The binder covered a largely nonpolar patch of S-(hydroxymethyl)glutathione dehydrogenase from Enterobacterales, formed by one helix face, the loop leading into it and neighbouring segments, with charged residues at the rim. All structures here were computed, and the rankings reflect predictions about the interface, not measurements of affinity.

Target sequence: MNKENLLYLKNSLEIIMGISSWQPTYLQLEQIQIELIASSETLDARNISKIVHRIYDKPIELIILKGLNTAAAMSALLKIQELENELKKIKHQNDKKTK

Starting design, a 94-residue minibinder: SVDEEVLRFLEEALRRAKSPDFREVLRVLIKAFREGGLKEVIKYLENLISIYSLQGGDDPEVQLIIQVLEQMLEEYKSGRGAKNIRIPRSFLSQ

Predicted complex (target, then binder):
Amino acid sequence: MNKENLLYLKNSLEIIMGISSWQPTYLQLEQIQIELIASSETLDARNISKIVHRIYDKPIELIILKGLNTAAAMSALLKIQELENELKKIKHQNDKKTK
Amino acid sequence: SVDEEVLRFLEEALRRAKSPDFREVLRVLIKAFREGGLKEVIKYLENLISIYSLQGGDDPEVQLIIQVLEQMLEEYKSGRGAKNIRIPRSFLSQ
């Protein structure tokens, strides 16, 4: 368990989904990461949200945006791309251990 | 070519657009096109639709932008260029 990677994941999910309040355990974050790595080449906000809600079985408070908040949307878009790249690096490192 | 038609559409839409938020979306799509062509635009469209659908709630303006982005996505993925995309007047003028 790499807690630094899991805390990066938690922050990334908060930006992507607009989360204002939740308390995932490290085990839940680890399971989310495993499932995201399995689907990393097809990441979008909808698929990310489905994985999160399947694993985190409590209500999540979201920041409700009014109007086209393009700054928030662009931050989420950029964060999805950054997360996708980071998950690919983690997958590569894991694949090297099995070869 | 379909790629040239898509870029012309995005640039013309940007010239006509009055909504600052819609203009910024168009700028991002044009940047995506310059970075990776139609494939990159499609990737950006899919992500923007997902983000707005997740974060936008019931806001009418968000529903309008989703409708426009979905029209673009369908038209570009089908290879039809930009012929059947209708932009709401609220994004283009008063």

The binder's third helix supplied most of the starting interface, with I51 against target A73, A76, L77 and I80. Its second helix met target T70 and M74, and its fourth lay over target L68. Each candidate was made from the current lead and compared with it.

S50F, in the third helix, ranked better and became the current lead. Serine had touched target A45 and R46; phenylalanine kept both and reached S49, plausibly covering more of that helix. Binder L54 shifted from target S49 to L62, while binder I51 lost target I80 and binder Q55 lost its packing against target L65.

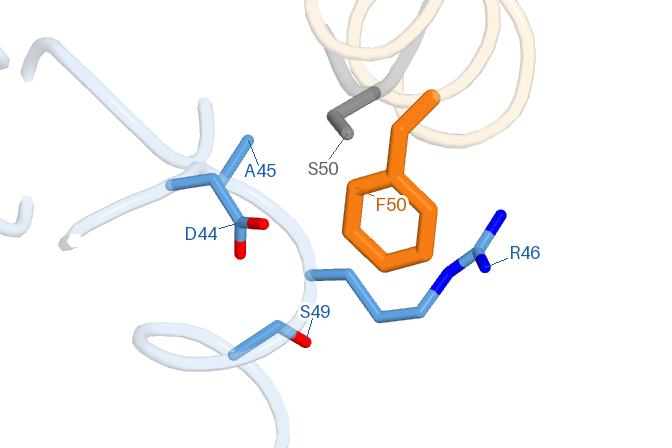
S50F beside target D44, A45, R46 and S49, with the old side chain gray, the new one orange and target residues blue. These views use one predicted model apiece and draw its polar contacts as dashes; only those that persist from model to model count as bonds in the text.

V62L, in the fourth helix, ranked worse and was dropped. Valine had only grazed target G67 and L68, whereas leucine rested against both and reached target L65. The added contact did not explain the decline.

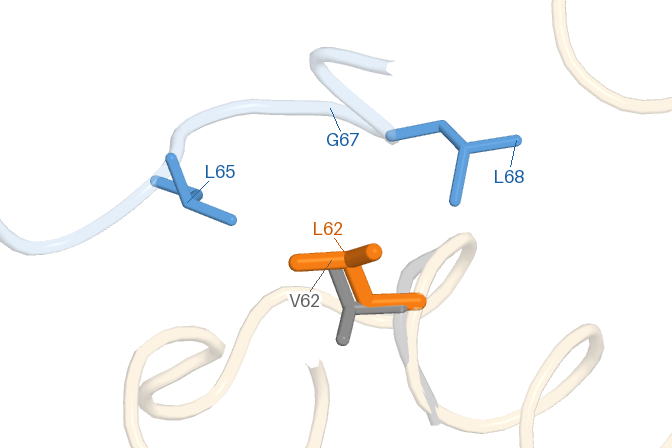
V62L with target L65, G67 and L68.

With D21L, in the second helix, the candidate ranked far worse. Aspartate had lain against target L68 and T70 and hydrogen-bonded to T70. Leucine's side chain cannot make that bond, a possible reason why this candidate could not be placed reliably on the target.

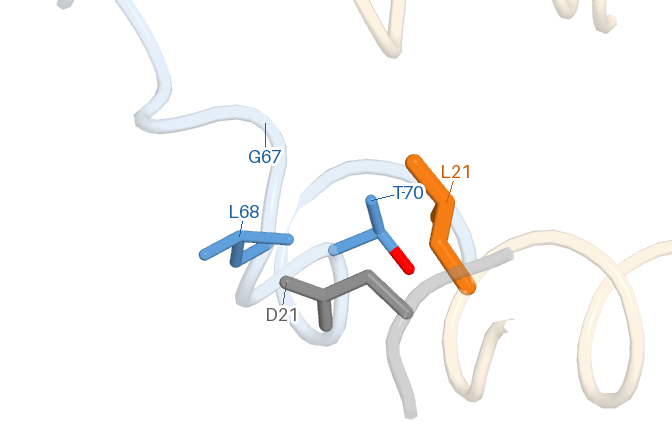
D21L near target G67, L68 and T70.

D59P also ranked far worse. This loop aspartate had touched target K66 and hydrogen-bonded to the backbone of target G67. No dependable binding arrangement emerged with proline, which may have removed the bond or constrained the loop unfavorably.

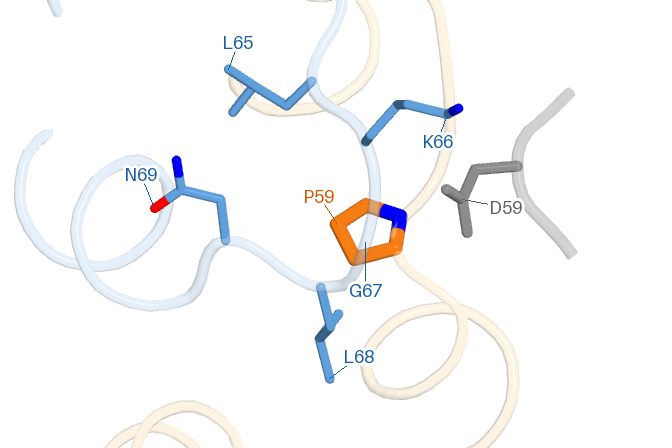
D59P laid onto the earlier design's pose, beside target L65 through N69.

K43R and Q55R, both in the third helix, together ranked better and were carried forward. Lysine had scarcely reached target T42 and E84; R43 formed a salt bridge with E84 and hydrogen bonds to target Q81 and the L43 backbone. Binder R55 kept glutamine's contact with target G18 and its backbone bond to target L65, adding packing against M17 and L65 and a hydrogen bond to the I15 backbone. Arginine's reach and multiple hydrogen-bond donors may have suited both sites, but neither edit was tested alone.

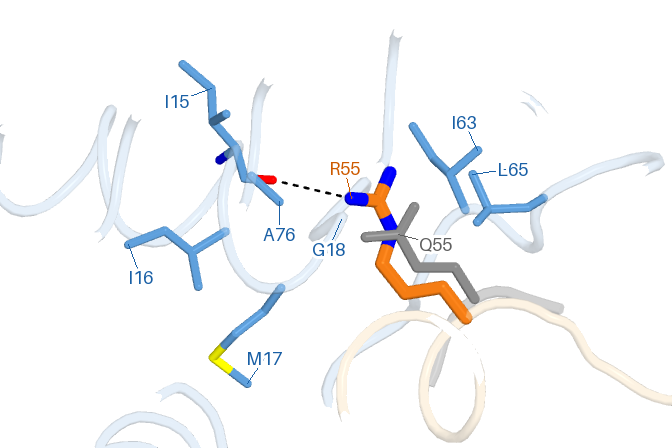
Q55R among target I15, M17, G18 and L65.

Pairing F50S with I65L left the ranking about the same, and the current lead stood. Serine traded the ring's packing for contact with target D44 and hydrogen bonds to the backbone of target A45 and R46. In the fourth helix, leucine touched target L68 as isoleucine had. The new bonds or the second edit might have offset losing the ring.

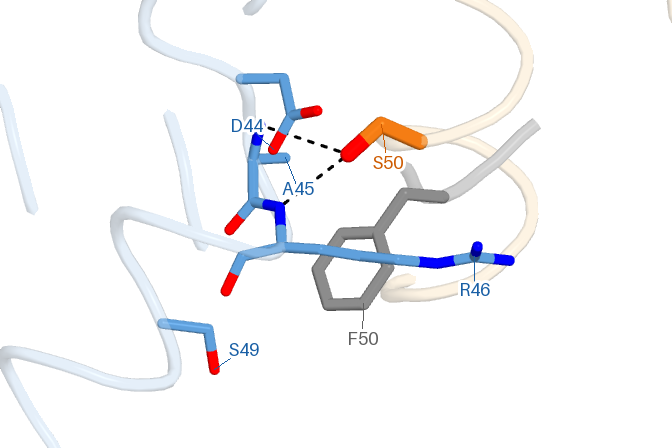
F50S with target D44, A45, R46 and S49.

D21L, repeated on the current lead, ranked far worse. This time leucine was modelled against target T70, without aspartate's hydrogen bond or its contact with target L68. Binder Y52 and E61 also lost packing against L68. The repeat strengthened the inference that this position needed a polar partner for T70.

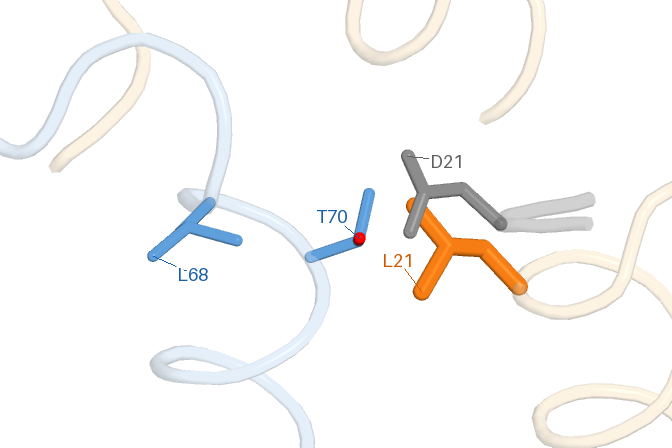
D21L beside target L68 and T70.

The I51N candidate ranked far worse. Isoleucine had sat in the middle of the third helix against target A73 and A76; with asparagine, the binder's placement was uncertain. Burying an amide against alanine methyl groups, which offer no hydrogen bonds, was probably costly.

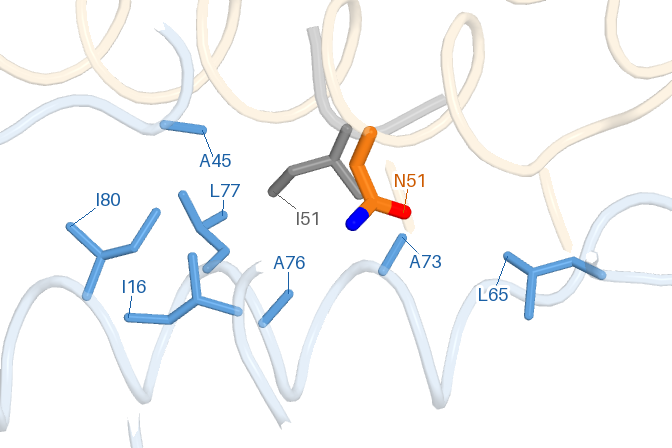
I51N facing target A73, A76, L77 and I80.

I51F combined with D59T ranked far worse too. Phenylalanine kept target A73 and A76 and added L65 and A72, while threonine lost the bond to the target G67 backbone and found no lasting contact. Binder Y52 also lost target A73. Crowding by the ring, the released loop or both could have been responsible.

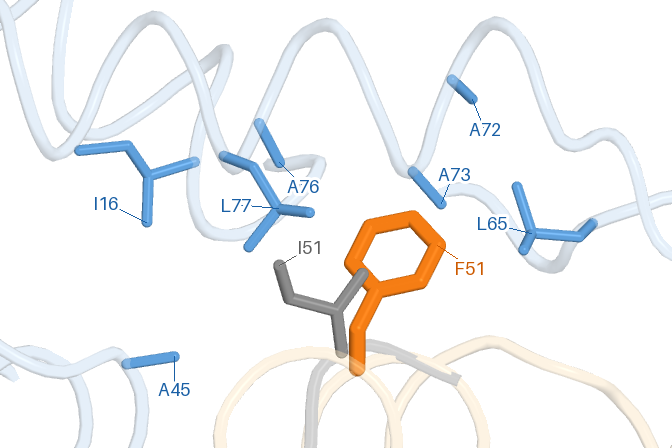
I51F among target L65, A72, A73 and A76.

Together, F50D and R55F ranked far worse. Aspartate formed a salt bridge with target R46, but sat near the like charge of target D44 and gave up A45 and S49. Binder F55 still touched target M17 and L65, without arginine's hydrogen bonds or its contact with G18. The two effects could not be separated.

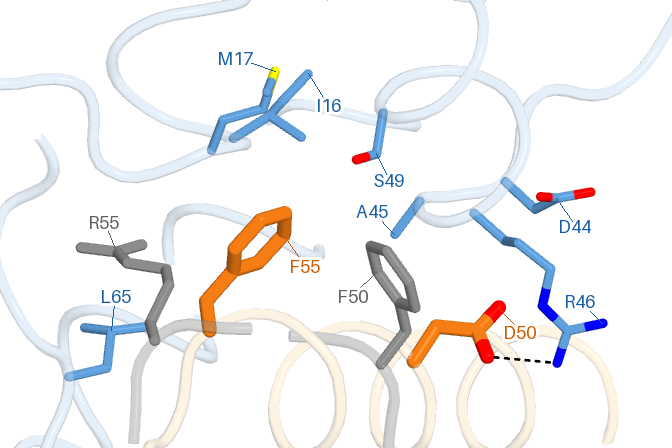
R55F and F50D with target M17, D44, R46 and L65.

The candidate carrying V25E and L54Y ranked worse. In the second helix, valine had brushed target T70 and M74, and glutamate brushed only T70. In the third, tyrosine retained leucine's contacts with target M17 and L62 and hydrogen-bonded to target H53. Binder D21's bond to T70 gave way to one involving backbone, a possible cost that could not be assigned to either edit.

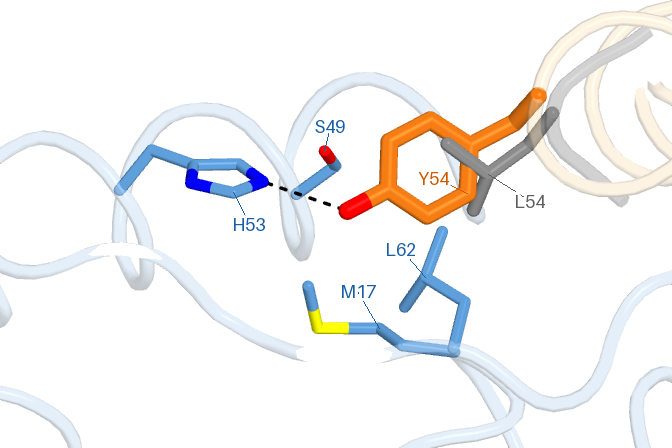
L54Y beside target M17, S49, H53 and L62.

S93A made no appreciable difference to the ranking and was not kept. Neither residue held a contact with the target from this loop near the binder's end.

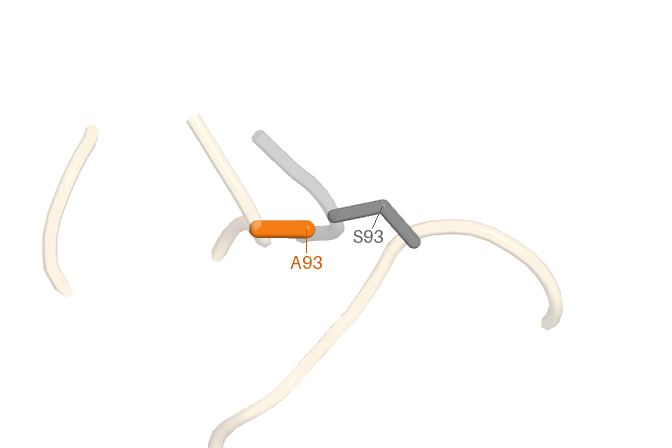
S93A, with no target residue close enough to draw.

F50Y ranked worse. Tyrosine covered target A45, R46 and S49 as phenylalanine had, and added a hydrogen bond to S49. That bond perhaps failed to repay the cost of taking the hydroxyl out of water.

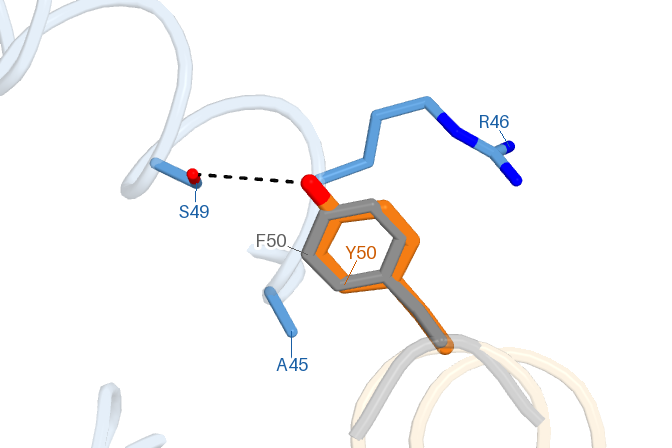
F50Y against target A45, R46 and S49.

With R55Y, the design ranked worse. Tyrosine preserved the hydrogen bond to the target I15 backbone and contacts with G18 and L65, and reached A72. It lost target M17 and the backbone bond to target L65, suggesting that the rigid ring fitted less well than flexible arginine.

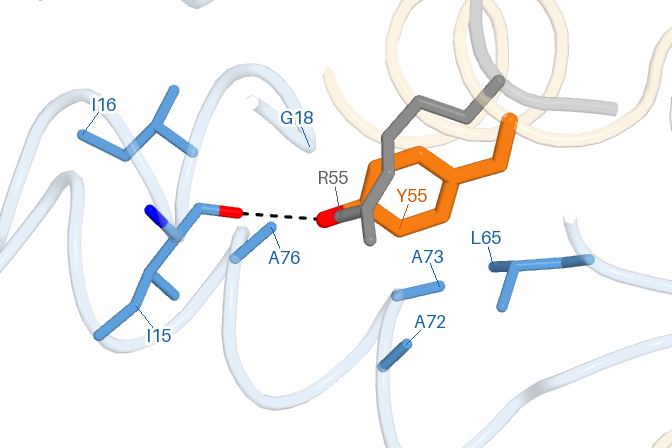
R55Y among target I15, G18, L65 and A72.

N47F, in the third helix, likewise ranked worse. Both residues touched target L77 and I80, but phenylalanine lost target D44 and replaced the hydrogen bond to the A45 backbone with simple packing. That may have left a backbone group without a partner.

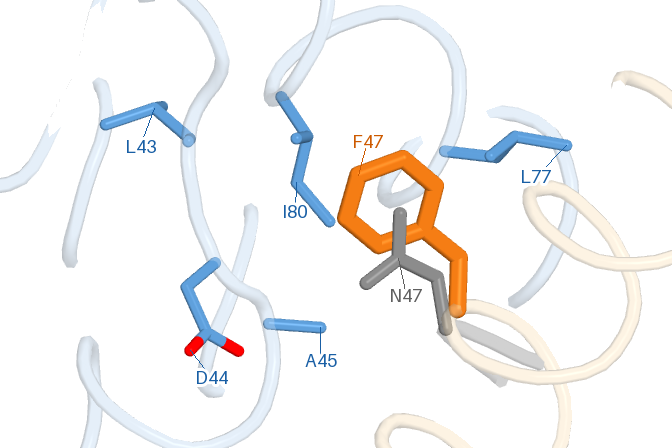
N47F with target D44, A45, L77 and I80.

F50I produced a candidate that ranked far worse. Isoleucine kept target A45 and R46 but touched D44 instead of S49. Binder R43 lost its bond to the target L43 backbone, and binder N47 and L54 lost target I80 and M17, respectively. A side chain branched close to the backbone may have disturbed how the helix sat.

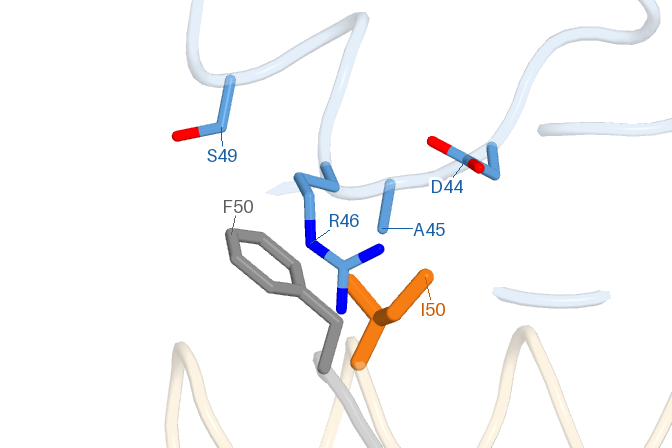
F50I near target D44, A45, R46 and S49.

V25I ranked better and became the current lead. Where valine had only skimmed target T70 and M74, isoleucine settled against T70. Its extra carbon probably filled a small gap near the hydrogen bond made by binder D21.

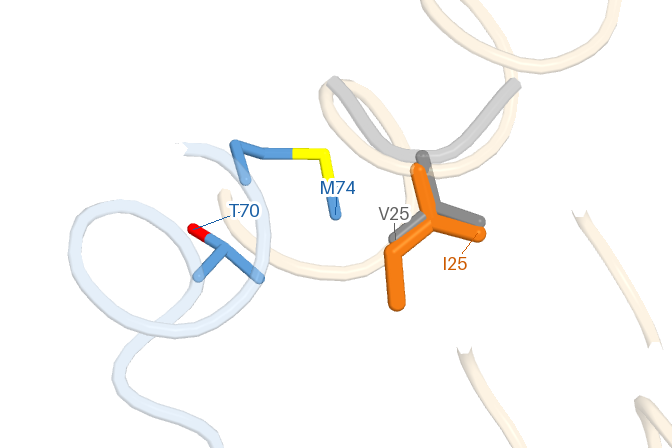
V25I beside target T70 and M74.

The best design overall carried V25I, K43R, S50F and Q55R. It ranked far better than the start, and its interface was predicted with confidence.

Final sequence: SVDEEVLRFLEEALRRAKSPDFREILRVLIKAFREGGLKEVIRYLENLIFIYSLRGGDDPEVQLIIQVLEQMLEEYKSGRGAKNIRIPRSFLSQ

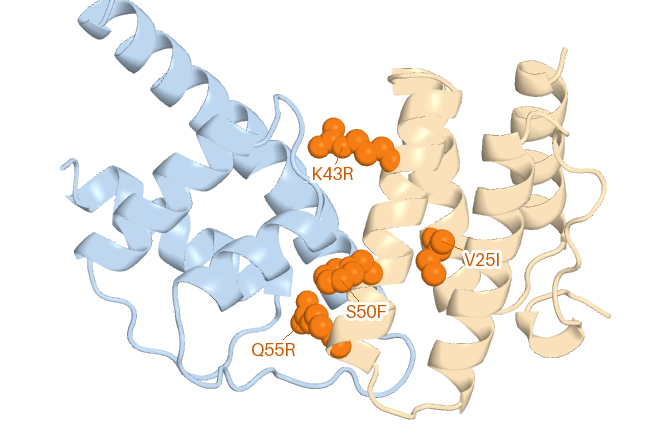
The whole final complex, with the target pale blue, the binder pale orange and side chains that differ from the start as orange spheres.

The predictions favored a binder whose third helix combined nonpolar packing with well-placed polar groups: isoleucine at 51 against target A73 and A76, phenylalanine at 50 across target A45, R46 and S49, and asparagine at 47 bonding to the target backbone. Arginines at binder 43 and 55, favored as a pair, reached target E84 on one side and the I15 backbone on the other. Outside that helix, the preferred residues were aspartate at 21 and isoleucine at 25 against target T70, and aspartate at 59 for the target G67 backbone.

The rankings argued against replacing binder D21 or N47 with nonpolar residues, and against proline at 59, asparagine at 51, isoleucine or tyrosine at 50, tyrosine at 55 and leucine at 62. An extra contact or hydrogen bond was not enough by itself, and candidates that gave up the hydrogen bonds at 21, 55 or 59 ranked worse.